The target is an archaeal methylmalonyl-CoA epimerase.

Target sequence: MPEIWFDHIGIACESNDKSEKFWSLLGFNITGQEENVQQGVKIRFMEGNNAPQPRLELLEPISEDTPVGRFISKRGAGVQQVALATDDLTSLLDILKSNNVRLINEEPVQGAGGSMISFIHPSSTGGVLVELVQKEP

Starting binder sequence: DDDDDDDDDDDDEDEFDFLANIMFIFLRHIRRRRRRNGASSKPSASQRRFIQKLLEMMKEYGGDSDALSFFFFF

In silico complex, binder last:
């Protein structure tokens, strides 16, 4: 079994400021933020005081007609995605395929920093968008 | 006539929303990769194929040109 660990968690928020207060109370620190007008989202990055992973990504939509906005309108605020890192994505995908897990892409696709990534359909995860990313431990 | 079994439409909207959120996640990856490659801002051939695959899947579940155009600016 390949190694698997949490890389980051995306949290759909009606208000990043409100959600941040809770995470800051637990000792998470803001490590950056980004406003993406094209995707209609404000993103706030937070990391725990003793560990950079999993990183929190607070996702506040600018309107209901955005991917995150539609998520909130339909399902409420909450975990929008979970990203899991693995040291052997190819072997992990073979295991998932042999267990009838529904993959969006059965062949990894290149993402940030040259990392190979794959996505699992929420029908196989109990409703959570799961991203798999190849990383070195 | 009085067929109100439109649960398929709700399932299509759910599928569209899942795919749109996957596209949202993936487009963030492309922007980070472009900085690693210096001045290049274009996705690779394999990245373009994946984007096209997602767009085709979203179109099958009821995306229209206005909804899909949201994702062409990356």
């Amino acid at each position: 079994m390949p190694e698997i660990w949490f890389d980051h968690i995306g949290i759909a928020c009606e208000s990043n400021d409100k959600s941040e207060k809770f995470w800051s109370l637990l000792g998470f620190n803001i490590t950056g933020q980004e406003e993406n007008v094209q995707q209609g989202v404000k993103i706030r990055f937070m990391e725990g005081n003793n560990a950079p992973q999993p990183r929190l990504e607070l996702l506040e939509p600018i309107s209901e007609d955005t991917p995150v906005g539609r998520f909130i309108s339909k399902r409420g605020a909450g975990v929008q995605q979970v990203a899991l890192a693995t040291d052997d994505l190819t072997s992990l995908l073979d295991i998932l395929k042999s267990n009838n897990v529904r993959l969006i892409n059965e062949e990894p696709v290149q993402g940030a920093g040259g990392s190979m990534i794959s996505f699992i359909h929420p029908s196989s995860t109990g409703g959570v968008l799961v991203e798999l990313v190849q990383k070195e431990p | 006539d009085d067929d109100d079994d439109d649960d398929d439409d709700d399932d299509d909207e759910d599928e569209f929303d899942f795919l749109a959120n996957i596209m949202f996640i993936f487009l963030r990856h492309i922007r980070r990769r472009r900085r690693r490659n210096g001045a290049s801002s274009k996705p690779s051939a394999s990245q373009r194929r994946f984007i096209q695959k997602l767009l085709e899947m979203m179109k099958e579940y009821g995306g229209d040109s206005d909804a899909l155009s949201f994702f062409f600016f990356f």

Nothing here was measured: every structure and every effect on binding is a computed prediction.

## Step 1: I22P

Binder residue I22, in helix 1, rested against a hydrophobic patch formed by the target's I104, F119 and L129. The predicted effect of I22P was much weaker binding, and the starting design was kept. The variant could not be placed reliably on the target. Proline lacks the backbone NH that a helix needs for hydrogen bonding, so it probably distorted the helix as well as removing isoleucine's close fit.

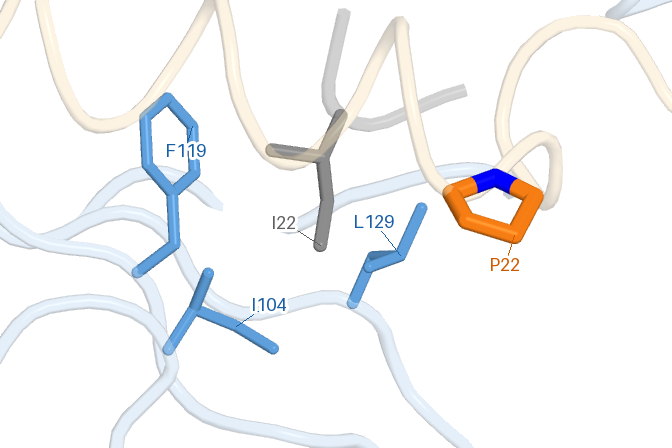
I22P laid onto the earlier pose near target I104, F119 and L129, with the old side chain gray, the new one orange and target residues blue. Dashes in these pictures mark polar contacts in a single prediction; the description keeps to bonds found in a majority of the models.

## Step 2: D10E+F70Y

The binder's D10, in helix 1, only grazed target K74, while its F70, in helix 3, lay against target Q38, Q39, T66 and P67. Relative to the starting design, D10E+F70Y kept predicted affinity near baseline and was not retained. E10 found no lasting partner, and Y70 kept all of phenylalanine's neighbors except P67. The ring apparently did much the same job with a hydroxyl attached.

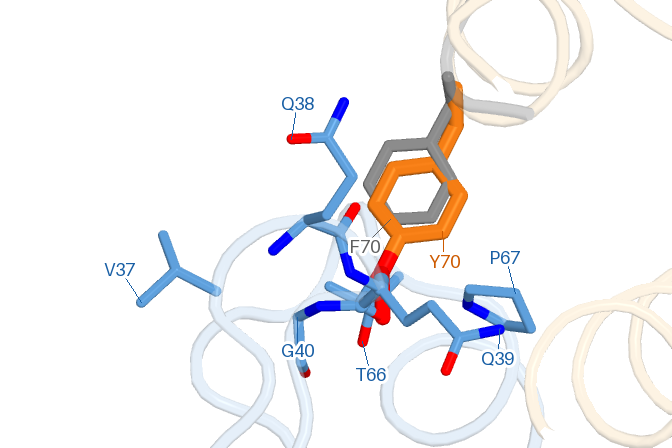
F70Y near target Q38, Q39, T66 and P67.

## Step 3: D10E

Here the binder aspartate that brushed target K74 was lengthened on its own. The model suggested that D10E left affinity about where it was, so the starting design stayed. E10 again made no consistent contact. Elsewhere, binder I25 replaced N21 against target L129, and binder E15 lost its salt bridge to target R102. Position 10 seemed too peripheral for the extra reach to matter.

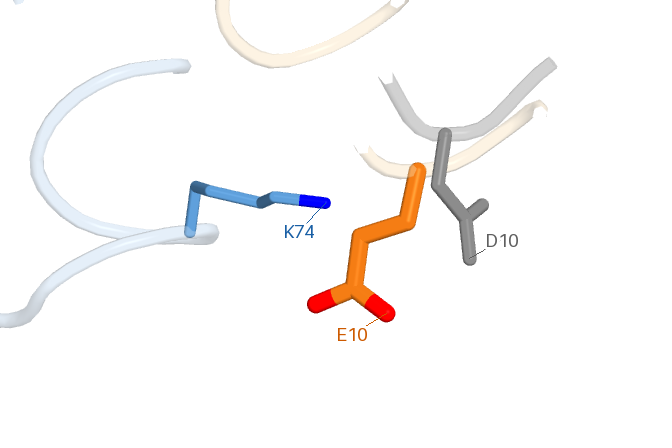
D10E beside target K74.

## Step 4: F71H

The binder's F71, in helix 3, leaned on target P67. Adding F71H was expected to make little difference to binding, and it was set aside. The more polar histidine did not hold on to the target, and neighboring binder F70 also left P67, while binder D14 gained a salt bridge to target R75. The contact between helix 3 and P67 was probably worth little.

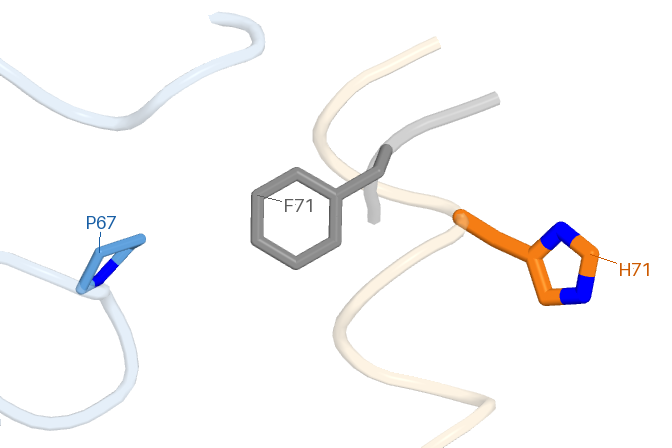
F71H beside target P67.

## Step 5: F18D+A20E+R31H

In binder helix 1, F18 lay against target R75 and P122, A20 skimmed target P67, and R31 just reached target N36. The predicted effect of F18D+A20E+R31H on binding was positive, and this became the best design so far.

D18 formed a salt bridge with R75 while staying against P122. E20 settled against P67 and paired with target R70, and H31 made fuller contact with N36. Binder D14 and D17 lost their bridges to target K74 and R70, respectively, while binder R32 gained one to target E57. Acidic side chains plausibly suited this basic stretch of the target, although no substitution could be credited individually.

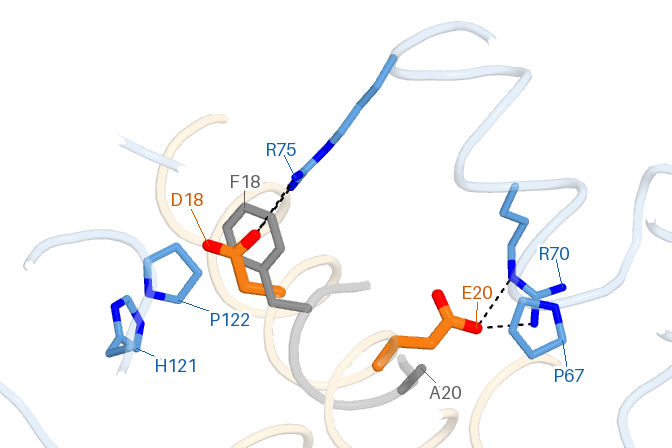
F18D and A20E near target P67, R70, R75, H121 and P122.

## Step 6: N21Y

Binder N21, in helix 1, now made only light contact with the target's P67, F71, R75, Q80 and L129. Given N21Y, modelled binding dropped, and the step 5 design was kept. Y21 pressed against Q80 and L129, and binder R32 lost its bridge to target E57. A bulky ring in such an enclosed spot may have nudged the helix away from its preferred position.

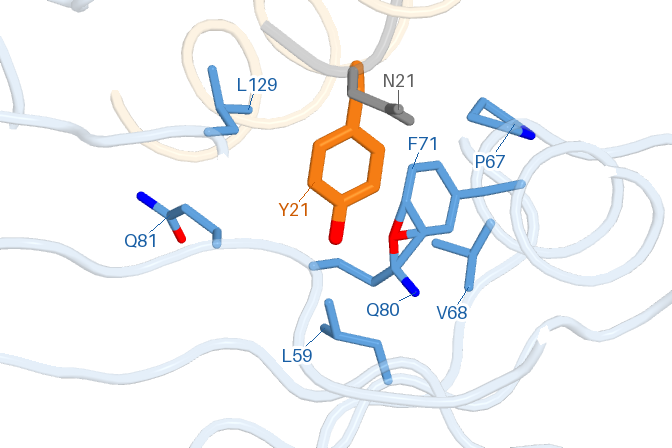
N21Y among target P67, F71, Q80 and L129.

## Step 7: R33E

Binder R33, in helix 1, had no persistent contact with the target. The predicted effect of R33E was stronger binding, and it was carried forward. E33 lay against target A112 and hydrogen-bonded to the backbone of target G113. A carboxylate can accept a hydrogen bond from an exposed backbone NH, which an arginine side chain cannot, and this probably explained the gain.

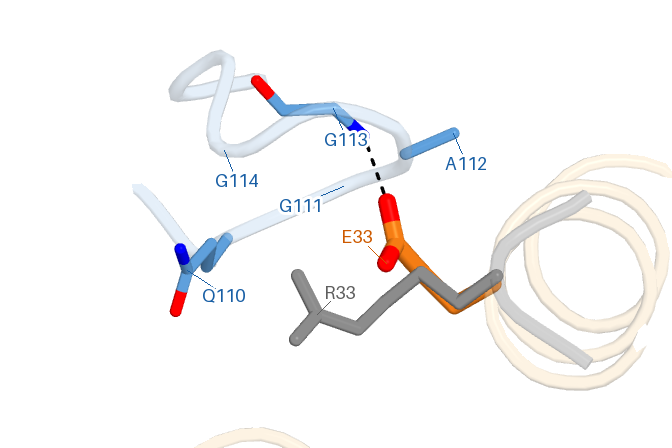
R33E beside target Q110 through G114.

## Step 8: F50L+F71M

Binder F50, in helix 2, covered target I104, N105, V109 and F119, and binder F71 touched target P67. Against the best design so far, F50L+F71M held computed affinity roughly at baseline and was not adopted. L50 lost only I104, and M71 made no stable contact. Binder L54 now reached I104 and binder Q47 reached V109, so the neighbors may have compensated for the smaller hydrophobic side chain.

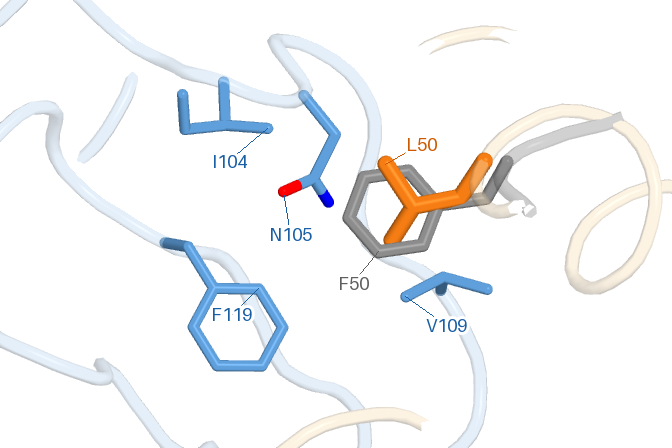
F50L against target I104, N105, V109 and F119.

## Step 9: F24Y+H29R+Q47R

In binder helix 1, F24 nestled among target Q39, V41, P67 and V68, with a backbone hydrogen bond to Q39. Binder H29 fitted against target G111, A112 and I117 and hydrogen-bonded to E131 and the A112 backbone. In helix 2, binder Q47 hydrogen-bonded to the backbone of target Q110.

The model suggested that F24Y+H29R+Q47R left affinity far lower than before, and the step 7 design stood. No dependable bound arrangement emerged, so the cause was uncertain. Arginine may have been too long for histidine's snug site, or tyrosine's hydroxyl may have been buried without a partner.

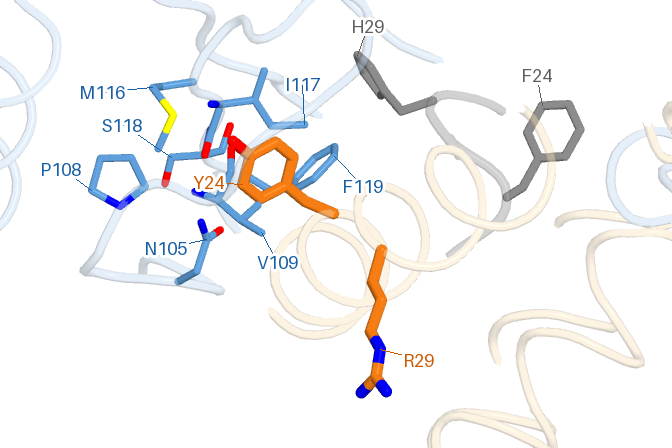
F24Y and H29R laid onto the earlier pose, with target residues including V109, I117 and F119.

## Step 10: R28K+Q47F

Binder R28, in helix 1, ran along target I43 and formed a salt bridge with target E57, while binder Q47 bonded to the target's Q110 backbone. Adding R28K+Q47F was expected to make binding much weaker, and the pair was dropped.

K28 kept both partners and added hydrogen bonds with target Q39 and Q81, but F47 only brushed target V109 and Q110. Binder R32 shifted toward target E34 and F45, and both it and binder E33 left target A112. The loosened hold around Q110 and A112 offered a plausible explanation, though either substitution could have been responsible.

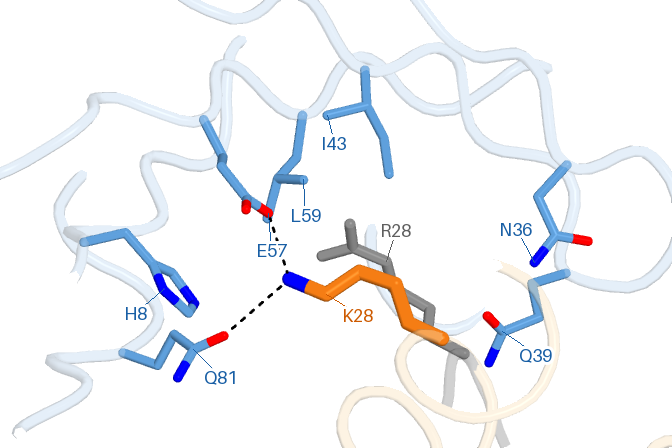
R28K near target Q39, I43, E57 and Q81.

## Step 11: I25V+Y61N

Binder I25, in helix 1, sat against target Q81, F119 and L129, whereas Y61, in helix 2, had no regular target partner. The computed effect of I25V+Y61N on binding was positive, making it the best design so far.

V25 kept Q81 and F119 but gave up L129, and N61 stayed clear of the target. Binder N21 now lay against target Q80 and hydrogen-bonded to both its side chain and its backbone. The smaller valine may have let the helix seat more closely, but an indirect contribution from Y61N could not be excluded.

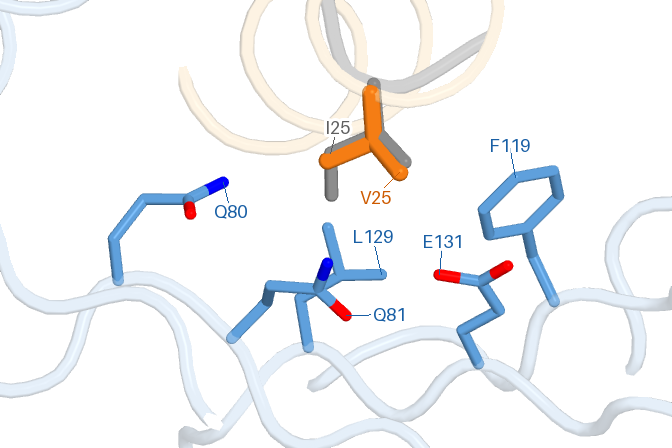
I25V near target Q80, Q81, F119 and L129.

## Step 12: D18Y+F26D+E33L

Along binder helix 1, D18 paired with target R75 and touched H121 and P122. Binder F26 covered target V109, I117 and F119, and binder E33 met target A112 and the G113 backbone. With D18Y+F26D+E33L, predicted binding fell sharply, so the step 11 design remained.

The model found no convincing placement for this variant. Putting a charged aspartate on a hydrophobic patch was a likely cause, but the other substitutions also removed the carboxylates that had bonded to R75 and G113.

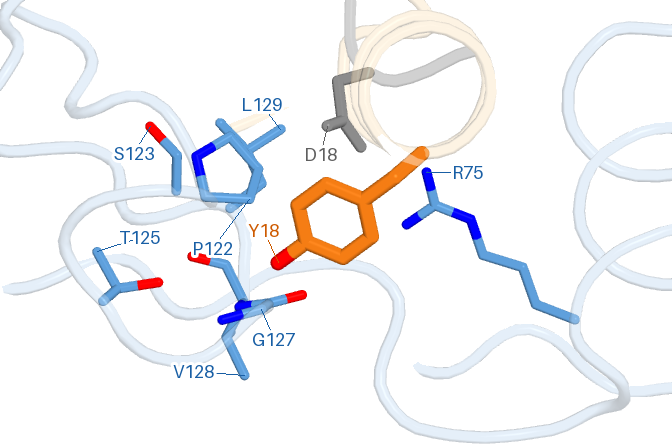
D18Y laid onto the earlier pose near target R75, P122 and L129.

## Step 13: D14N+D17M+H31F

In binder helix 1, D14 grazed target R75, D17 formed a salt bridge with target K74, and H31 rested on target N36, Q38 and Q39. The predicted effect of D14N+D17M+H31F was neither stronger nor weaker binding, and none was kept. N14 made a backbone hydrogen bond with R75, M17 lay along target R70 and K74, and F31 kept histidine's neighbors. The new contacts may have offset the lost salt bridge, and either ring seemed acceptable at position 31.

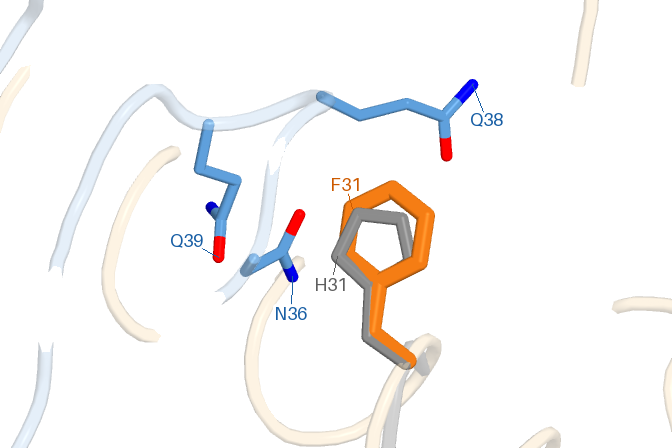
H31F against target N36, Q38 and Q39.

## Step 14: S46A+R48Q

In binder helix 2, S46 skimmed target V109 and R48 had no settled target contact. Compared with the best design so far, S46A+R48Q kept predicted affinity near baseline and was not carried forward. A46 skimmed V109 just as serine had, and Q48 remained unengaged. Both positions were probably too marginal to influence the interface.

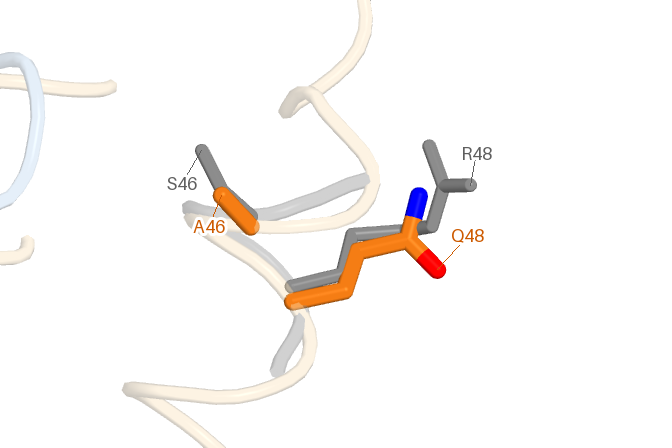
S46A and R48Q, with no target residue close enough to draw.

## Step 15: F71Q

By this point binder F71, in helix 3, no longer touched the target consistently. The model suggested that F71Q left affinity essentially unchanged, and the step 11 design was retained. Q71 found no partner either. Together with the histidine and methionine variants, this implied that the position contributed little.

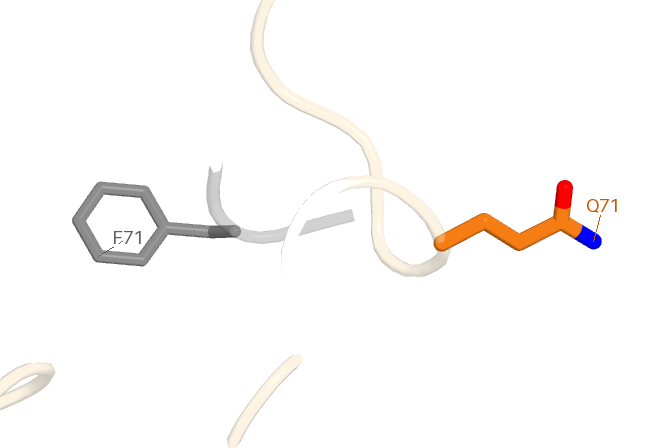
F71Q, with the old binder laid onto the new pose and no target residue close enough to draw.

## Step 16: V25Q+H29T

Binder V25 touched target Q81 and F119. One helical turn away, binder H29 fitted against target G111, A112 and I117, bonding to E131 and the A112 backbone. Adding V25Q+H29T was expected to make binding weaker, and it was not kept.

Q25 retained valine's neighbors and hydrogen-bonded to target Q80 and E131. T29 only just reached A112 and E131, and binder H31 slipped away from target Q38 and Q39. Threonine was probably too short to stand in for histidine, although burying a polar glutamine may also have carried a cost.

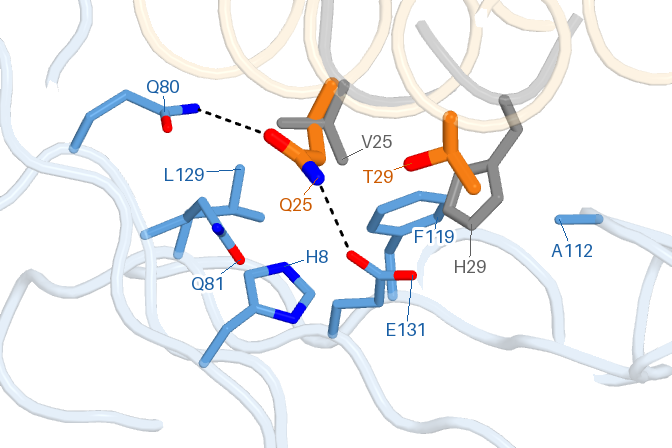
V25Q and H29T near target Q80, Q81, A112, F119 and E131.

## The final design

The best design overall came from step 11 and carried F18D+A20E+I25V+R31H+R33E+Y61N. It was predicted to bind far better than the starting design, with a confidently modelled interface.

Final binder sequence: DDDDDDDDDDDDEDEFDDLENIMFVFLRHIHRERRRNGASSKPSASQRRFIQKLLEMMKENGGDSDALSFFFFF

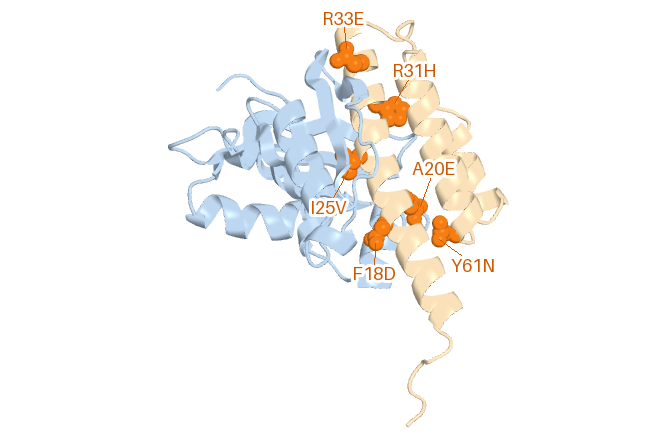
The final complex, with the target pale blue, the binder pale orange and side chains that differ from the start as orange spheres.

The predictions favored an intact helix 1 with a hydrophobic center. Binder I22, V25 and F26, supported by F50 or a leucine from helix 2, covered the target's surface around I104, V109, I117, F119 and L129, while binder F24 faced target V41, P67 and V68. Position 25 suited a compact side chain, and position 21 a small polar one able to bond with target Q80.

Around this center, the predictions favored acids at binder positions 18 and 20 for target R75 and R70, and glutamate at 33 for the target's G113 backbone. They also supported keeping binder R28 for target E57, H29 for target A112 and E131, and Q47 for the target's Q110 backbone. Apart from positions 21, 22 and 33, these preferences rested on contacts and combined substitutions.

Binder positions 10, 14, 17, 31, 46, 48, 70 and 71 tolerated the further changes tried with little predicted effect. The predictions argued against proline at 22 and a bulky ring at 21 and, less certainly, against a charge at 26 or replacing H29 or Q47.